Student: The target is HPr, a bacterial phosphocarrier protein. Its site consists mostly of helices, with a few loop residues.

Target sequence: MQQNTVRIQSEVGLHARPAAQFVKLARQFNSKISVACNGKKVDAKSLVRVLSVGAGKDAEIEITAEGDDEQKAIAALAELIQNNFVEQ

Starting minibinder, 89 residues: SLRGVLRKVMALVHAPAHKAISMLKEIISAGKKAHRRSSGRDRRVLATLILIAKMFLSDLQNATPQEFDGIVALIDKALRKFVEEVRNN

Folding the sequences together gives this model.
């Protein structure tokens, strides 16, 4: 199991477009991935559930990954958020 | 056109919850047609809309009956914000 806490730097928070980029990336990994924020923990591969945690600007989210590719999953997802959802 | 697709999005937002699946499918179909004819910003916006609509459709198709209306409400909120962002940029 791998965990990482990252801060949302997007001016509008984790709304539709950044959340879709996050979910799209999360779906590329076999690991079970969760995001936690505001006392809610949800499946990171569900767009509507990720949106429901209400992560605004400067919110800290906890990403948990468990599976064969958990380290790669955590690294990729944390990097996406730290780069403010700029795709490479 | 992007304008025509956004009208369909707002129609979904104002529609009863039980119509959400069929209207998402319409938005995806219309979005793909508009995307083929588009360029620049409109093309990028349409690509994002198609992506989120497909993901919302998947979320609704996997929802329990107890979750369905709540998920539609979250989708409506997200789509309102999306349209507002597009119109303000």
């Amino acid at each position: 199991m791998q965990q990482n806490t990252v801060r949302i730097q997007s001016e509008v928070g984790l709304h539709a477009r950044p959340a879709a980029q996050f979910v799209k990336l999360a779906r590329q990994f076999n690991s079970k991935i969760s995001v936690a924020c505001n006392g809610k923990k949800v499946d990171a591969k569900s767009l509507v559930r990720v949106l429901s945690v209400g992560a605004g600007k400067d919110a800290e989210i906890e990403i948990t990954a468990e599976g064969d590719d958990e380290q790669k999953a955590i690294a990729a997802l944390a990097e996406l958020i730290q780069n403010n959802f700029v795709e490479q | 056109s992007l304008r025509g697709v956004l009208r369909k999005v707002m129609a979904l937002v104002h529609a009863p919850a039980h119509k959400a699946i069929s209207m998402l499918k319409e938005i995806i179909s219309a979005g793909k047609k508009a995307h083929r004819r588009s360029s620049g910003r409109d093309r990028r916006v349409l690509a994002t809309l198609i992506l989120i609509a497909k993901m919302f459709l998947s979320d609704l198709q996997n929802a329990t009956p107890q979750e369905f209306d709540g998920i539609v409400a979250l989708i409506d909120k997200a789509l309102r914000k999306f349209v507002e962002e597009v119109r303000n940029n």

Tutor: All the structures and binding effects we discuss are predicted by computation, not measured in a laboratory. Each design modifies the parent sequence, meaning the best one so far.

Student: Is M55I+D59I predicted to bind less well than the start?

Tutor: Yes, much weaker binding is predicted. On binder helix 3, Met55 lies against target Ala20, Val23, Lys24, Arg27 and Leu47, while Asp59 hydrogen-bonds to target Ser46 and the backbone of Leu47 and Val48. Isoleucine cannot make those bonds, but this design has no reliable placement, and neither change can be singled out. Both are dropped.

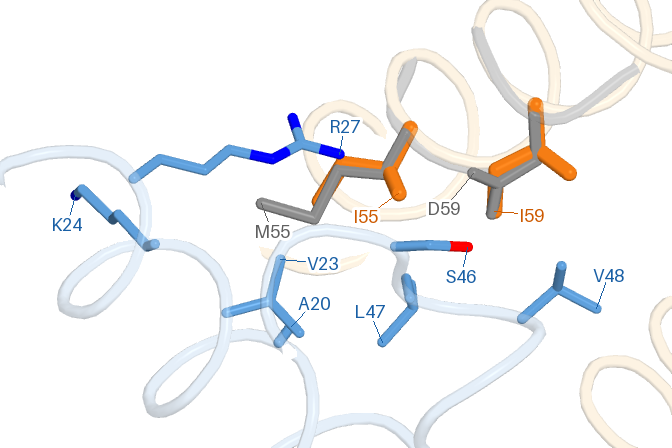
M55I+D59I laid onto the earlier pose, with old side chains gray, new ones orange and target residues, including Ala20, Ser46 and Leu47, blue. In every panel, a dashed line is a polar contact in that particular model; the text counts only contacts that most of the models share.

Student: Would you expect L74I to loosen the binder's hold?

Tutor: No, a tighter hold is predicted, so L74I enters the parent sequence. On binder helix 4, leucine touches target Val48 and Ser52, whereas isoleucine touches only Val48. Binder Leu51 also gains target Lys24, suggesting that the new shape lets the helices settle better.

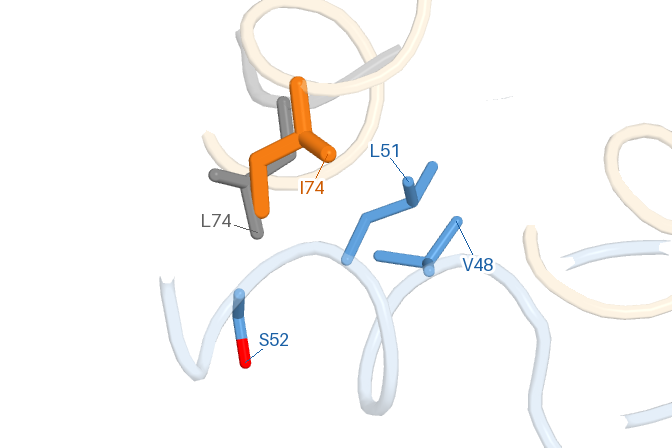
L74I beside target Val48, Leu51 and Ser52.

Student: Is L51I+I74W expected to bind less well than the parent sequence?

Tutor: Yes, far less well in the prediction, so it is discarded. On binder helix 3, position 51 loses its hold on target Ala20 and Lys24. Trp74 reaches target Ser52 as well as Val48. The lost packing, the bulky ring or both could be responsible.

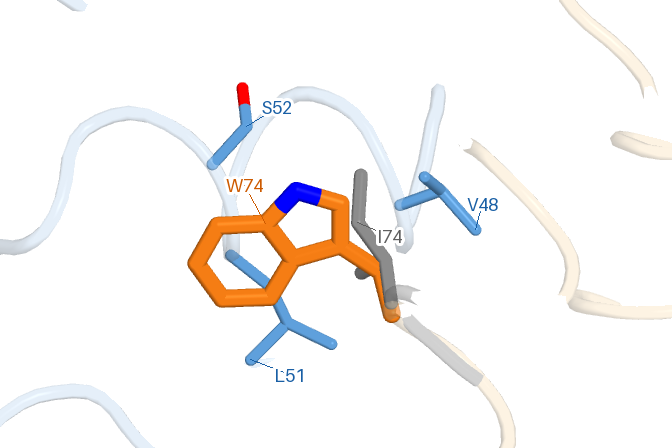
I74W beside target Val48, Leu51 and Ser52.

Student: Is T48E+M55S modelled as a stronger binder?

Tutor: No, it is predicted to be weaker and is not kept. Position 48 on binder helix 3 still touches target Arg17, but Ser55 retains only target Leu47, losing Ala20, Val23 and Lys24. A small polar side chain probably covers this largely nonpolar patch poorly, though Glu48 may contribute.

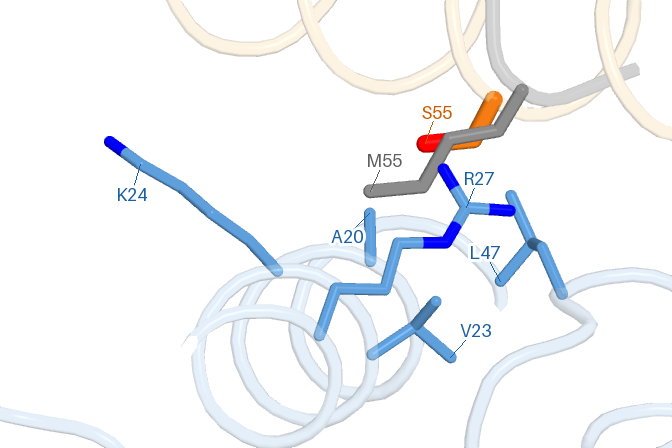
M55S beside target Ala20, Val23, Lys24 and Leu47.

Student: In what direction, if any, would D59H move binding?

Tutor: Downward, as modelled, so binder Asp59 stays. Histidine touches target Val48 but loses the hydrogen bonds to Ser46 and the neighboring backbone, and binder Ile75 loses Val48. Aspartate's carboxylate seems better suited to accepting bonds from a hydroxyl and backbone NH groups together.

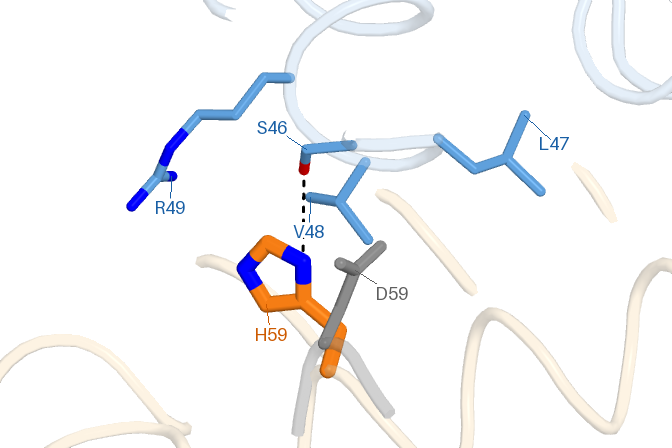
D59H beside target Ser46, Leu47, Val48 and Arg49.

Student: How does F56L+A78V change computed affinity?

Tutor: It is predicted to lower it, so neither change is kept. Phe56, on binder helix 3, spans target Leu47, Val48 and Leu51; leucine reaches only Leu47. On helix 4, Val78 presses against target Leu51, which alanine only grazes. Binder Asp59 gains a salt bridge to target Arg27, while binder Ile75 loses target Val48. Reduced coverage or crowding could explain the result.

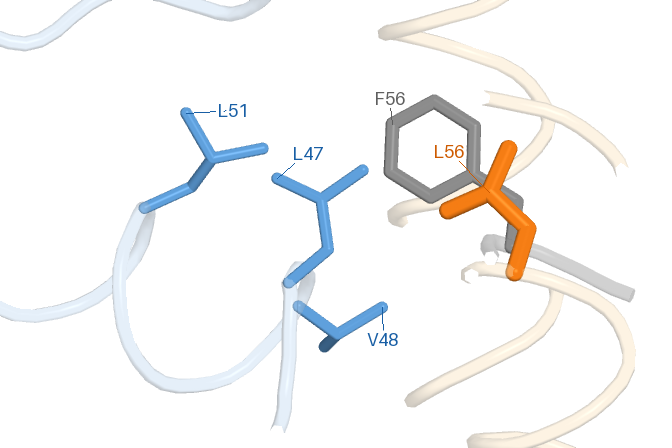
F56L beside target Leu47, Val48 and Leu51.

Student: Is weaker binding expected from F56P+A78L?

Tutor: Yes, far weaker binding is expected, and the parent sequence stands. No dependable bound arrangement emerges. Proline removes the aromatic ring and may disrupt binder helix 3, but this pair does not separate that from the effect of Leu78.

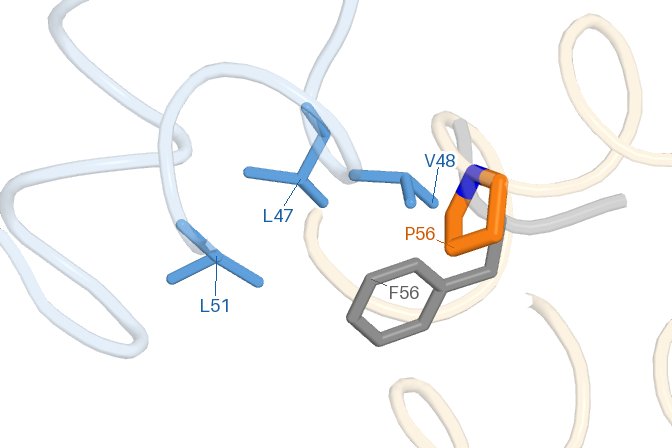
F56P beside target Leu47, Val48 and Leu51.

Student: Is A78L alone computed to bind less well?

Tutor: Yes, predicted binding falls sharply, so binder Ala78 stays. Alanine skims target Ala16 and Leu51, while leucine packs against the latter. Binder Asp59 gains a salt bridge to target Arg27, but binder Leu51 loses target Lys24. Extra bulk in a tight space plausibly shifts the binder.

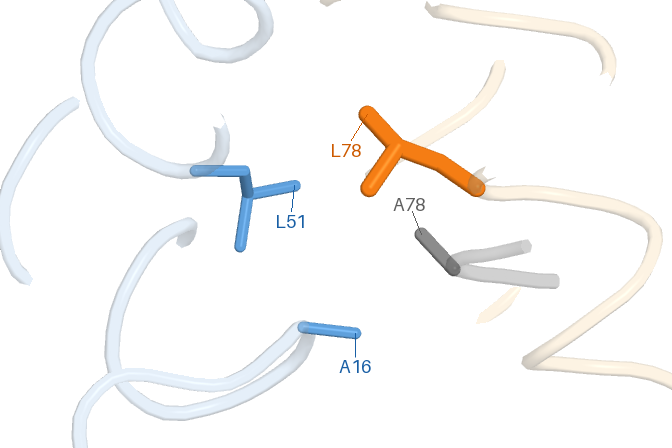
A78L beside target Ala16 and Leu51.

Student: Is the M55L design predicted to be a stronger binder?

Tutor: Yes, it is computed to be stronger and becomes the parent sequence. Leucine keeps target Ala20, Val23 and Leu47 and trades Lys24 for Arg27, which also gains a hydrogen bond from binder Ser58. A nonpolar side chain less flexible than methionine may fit this patch more snugly.

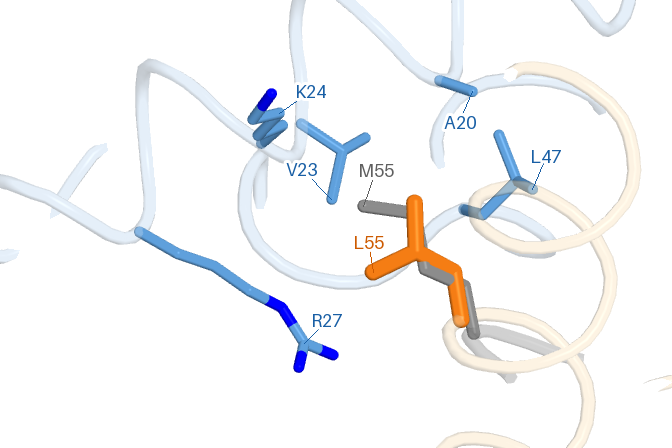
M55L beside target Ala20, Val23, Lys24, Arg27 and Leu47.

Student: Which way, if any, would I74K move binding?

Tutor: Predicted binding stays about level, so binder Ile74 remains. Lysine also rests on target Val48, perhaps through its hydrocarbon stem. A hydrogen bond from binder Glu85 to target His15 disappears without evident cost.

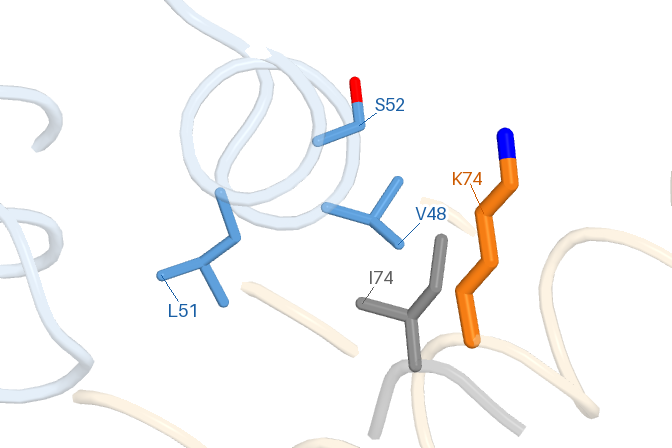
I74K beside target Val48, Leu51 and Ser52.

Student: How does D59Y change modelled affinity?

Tutor: It lowers predicted affinity greatly and is rejected. The design cannot be placed with confidence, so its contacts are unknown. Tyrosine presumably cannot reproduce aspartate's compact hydrogen bonding to target Ser46 and the backbone of Leu47 and Val48.

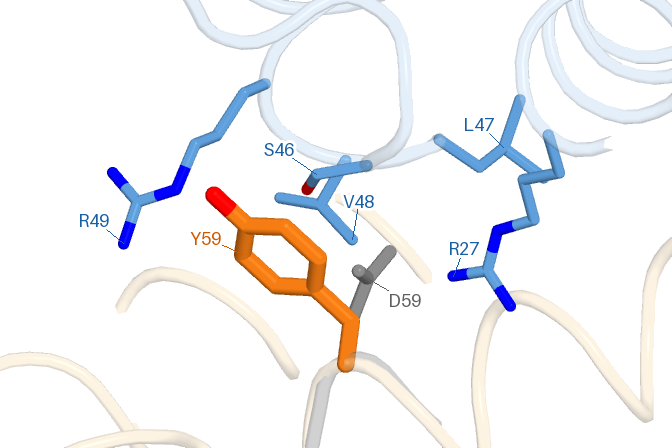
D59Y laid onto the earlier pose, beside target Arg27, Ser46, Leu47 and Val48.

Student: Would L51F+I74F be expected to bind less well?

Tutor: Yes, much weaker binding is predicted, so both are dropped. Both rings keep the earlier contacts, with Phe51 adding target Gln21 and Phe74 adding target Leu51 and Ser52. Binder Ile52 gains target Leu47, while binder Glu85 loses target His15. These contacts do not explain so large a fall; the rings may be too bulky.

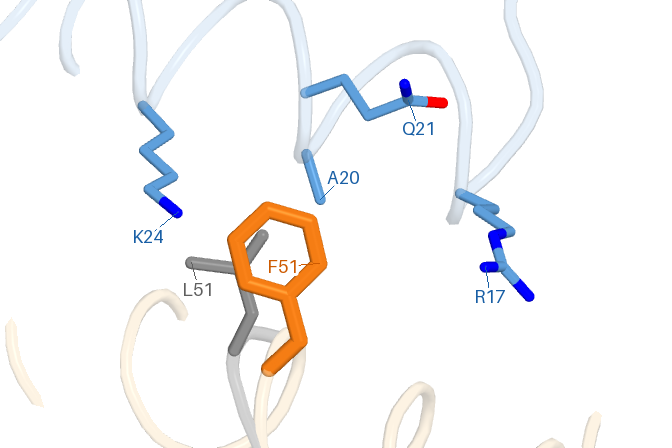
L51F beside target Arg17, Ala20, Gln21 and Lys24.

Student: Would you expect E26K to loosen the hold?

Tutor: No, the expected hold is about the same, and the change is not adopted. Position 26, on binder helix 2, makes no lasting target contact with either charge, which probably explains the indifference.

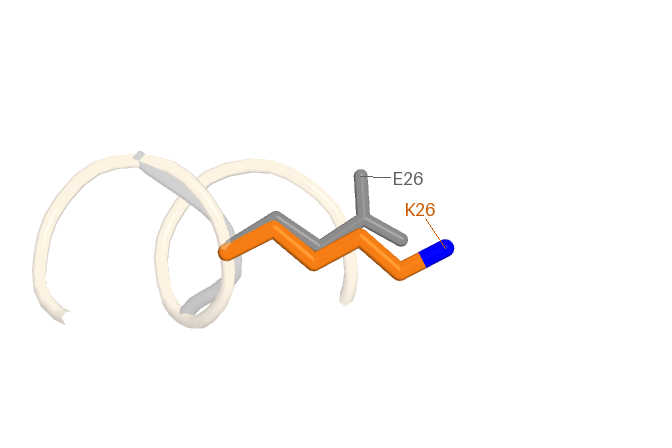
E26K, with no target residue close enough to be drawn.

Student: Is E85D predicted to bind less well than the parent sequence?

Tutor: No, about as well in the prediction, and Glu85 stays on binder helix 4. The shorter aspartate loses the hydrogen bond to target His15, suggesting that this bond contributes little.

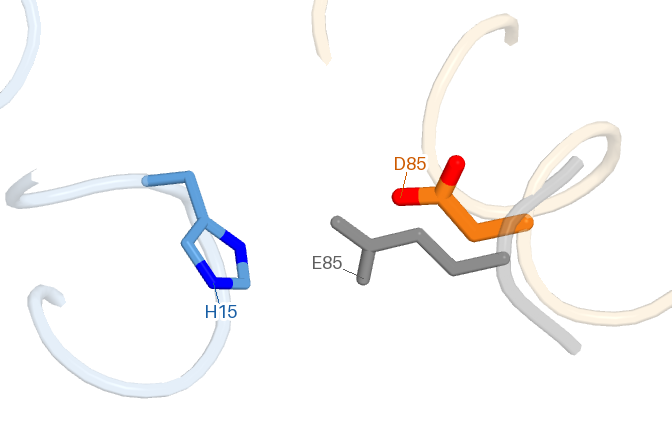
E85D beside target His15.

Student: Is L51V+E67F expected to be a stronger binder?

Tutor: No, it is modelled as weaker and set aside. Binder Val51 keeps target Lys24 but loses Ala20. On helix 4, Phe67 gives up glutamate's salt bridge to target Arg49 without finding a steady replacement. Either loss could matter. Binder Glu85 also lets go of target His15.

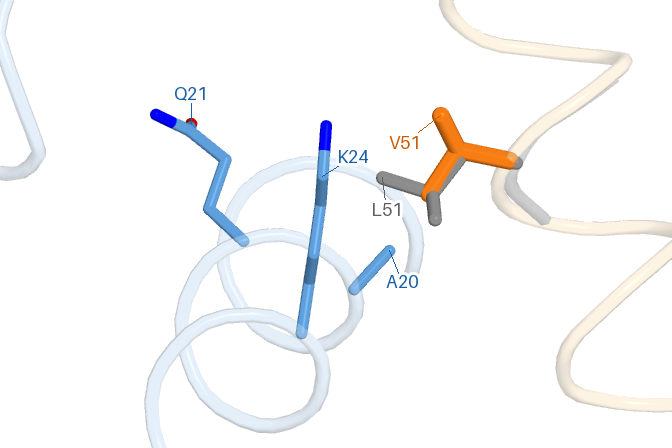
L51V beside target Ala20, Gln21 and Lys24.

Student: In what direction, if any, would T48S+I71H move binding?

Tutor: Upward, by prediction, so both are kept. Binder Ser48 retains threonine's contact with target Arg17 and adds a hydrogen bond, while binder Ile52 and Phe82 also close against that arginine. On helix 4, His71 touches target Val48, as isoleucine does. Better engagement of Arg17 may explain the gain, but neither change is tested alone.

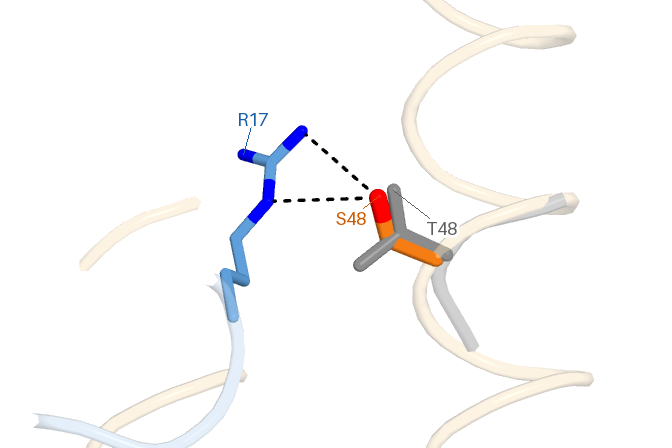
T48S beside target Arg17.

Student: Which design is best overall?

Tutor: The one carrying T48S+M55L+I71H+L74I. It is predicted to bind far better than the start, with a confidently modelled interface.

Its sequence: SLRGVLRKVMALVHAPAHKAISMLKEIISAGKKAHRRSSGRDRRVLASLILIAKLFLSDLQNATPQEFDGHVAIIDKALRKFVEEVRNN

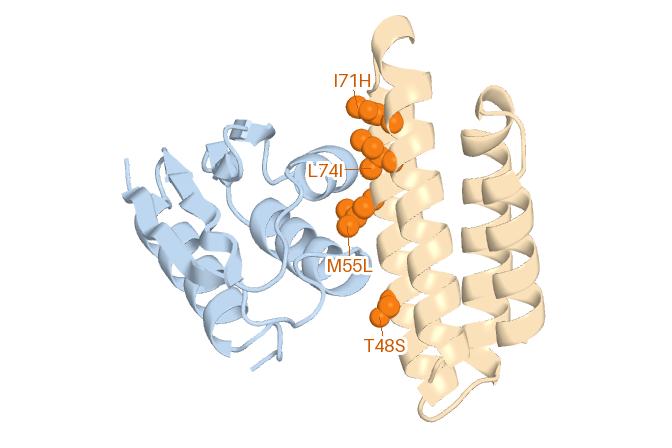
The final complex, with the target pale blue, the binder pale orange and side chains that differ from the start as orange spheres.

Student: What does this target want from a binder?

Tutor: The predictions favor closely fitted nonpolar packing from helices 3 and 4. Binder Leu51 and Leu55 cover the patch around target Ala20, and aromatic Phe56 spans target Leu47, Val48 and Leu51. Binder His71, Ile74 and Ile75 gather around target Val48, with lysine also tolerated at 74.

Among polar groups, they favor binder Asp59 bonding to target Ser46 and the adjacent backbone. The best design also pairs binder Ser48, Ser58 and Glu67 with target Arg17, Arg27 and Arg49, respectively, though their individual worth is uncertain.

They disfavor histidine or tyrosine at binder position 59 and leucine in place of the small Ala78. Paired changes also caution against serine at 55, replacing Leu51 or Phe56, and large rings at 74. Fit appears to matter more than simply touching more of the target.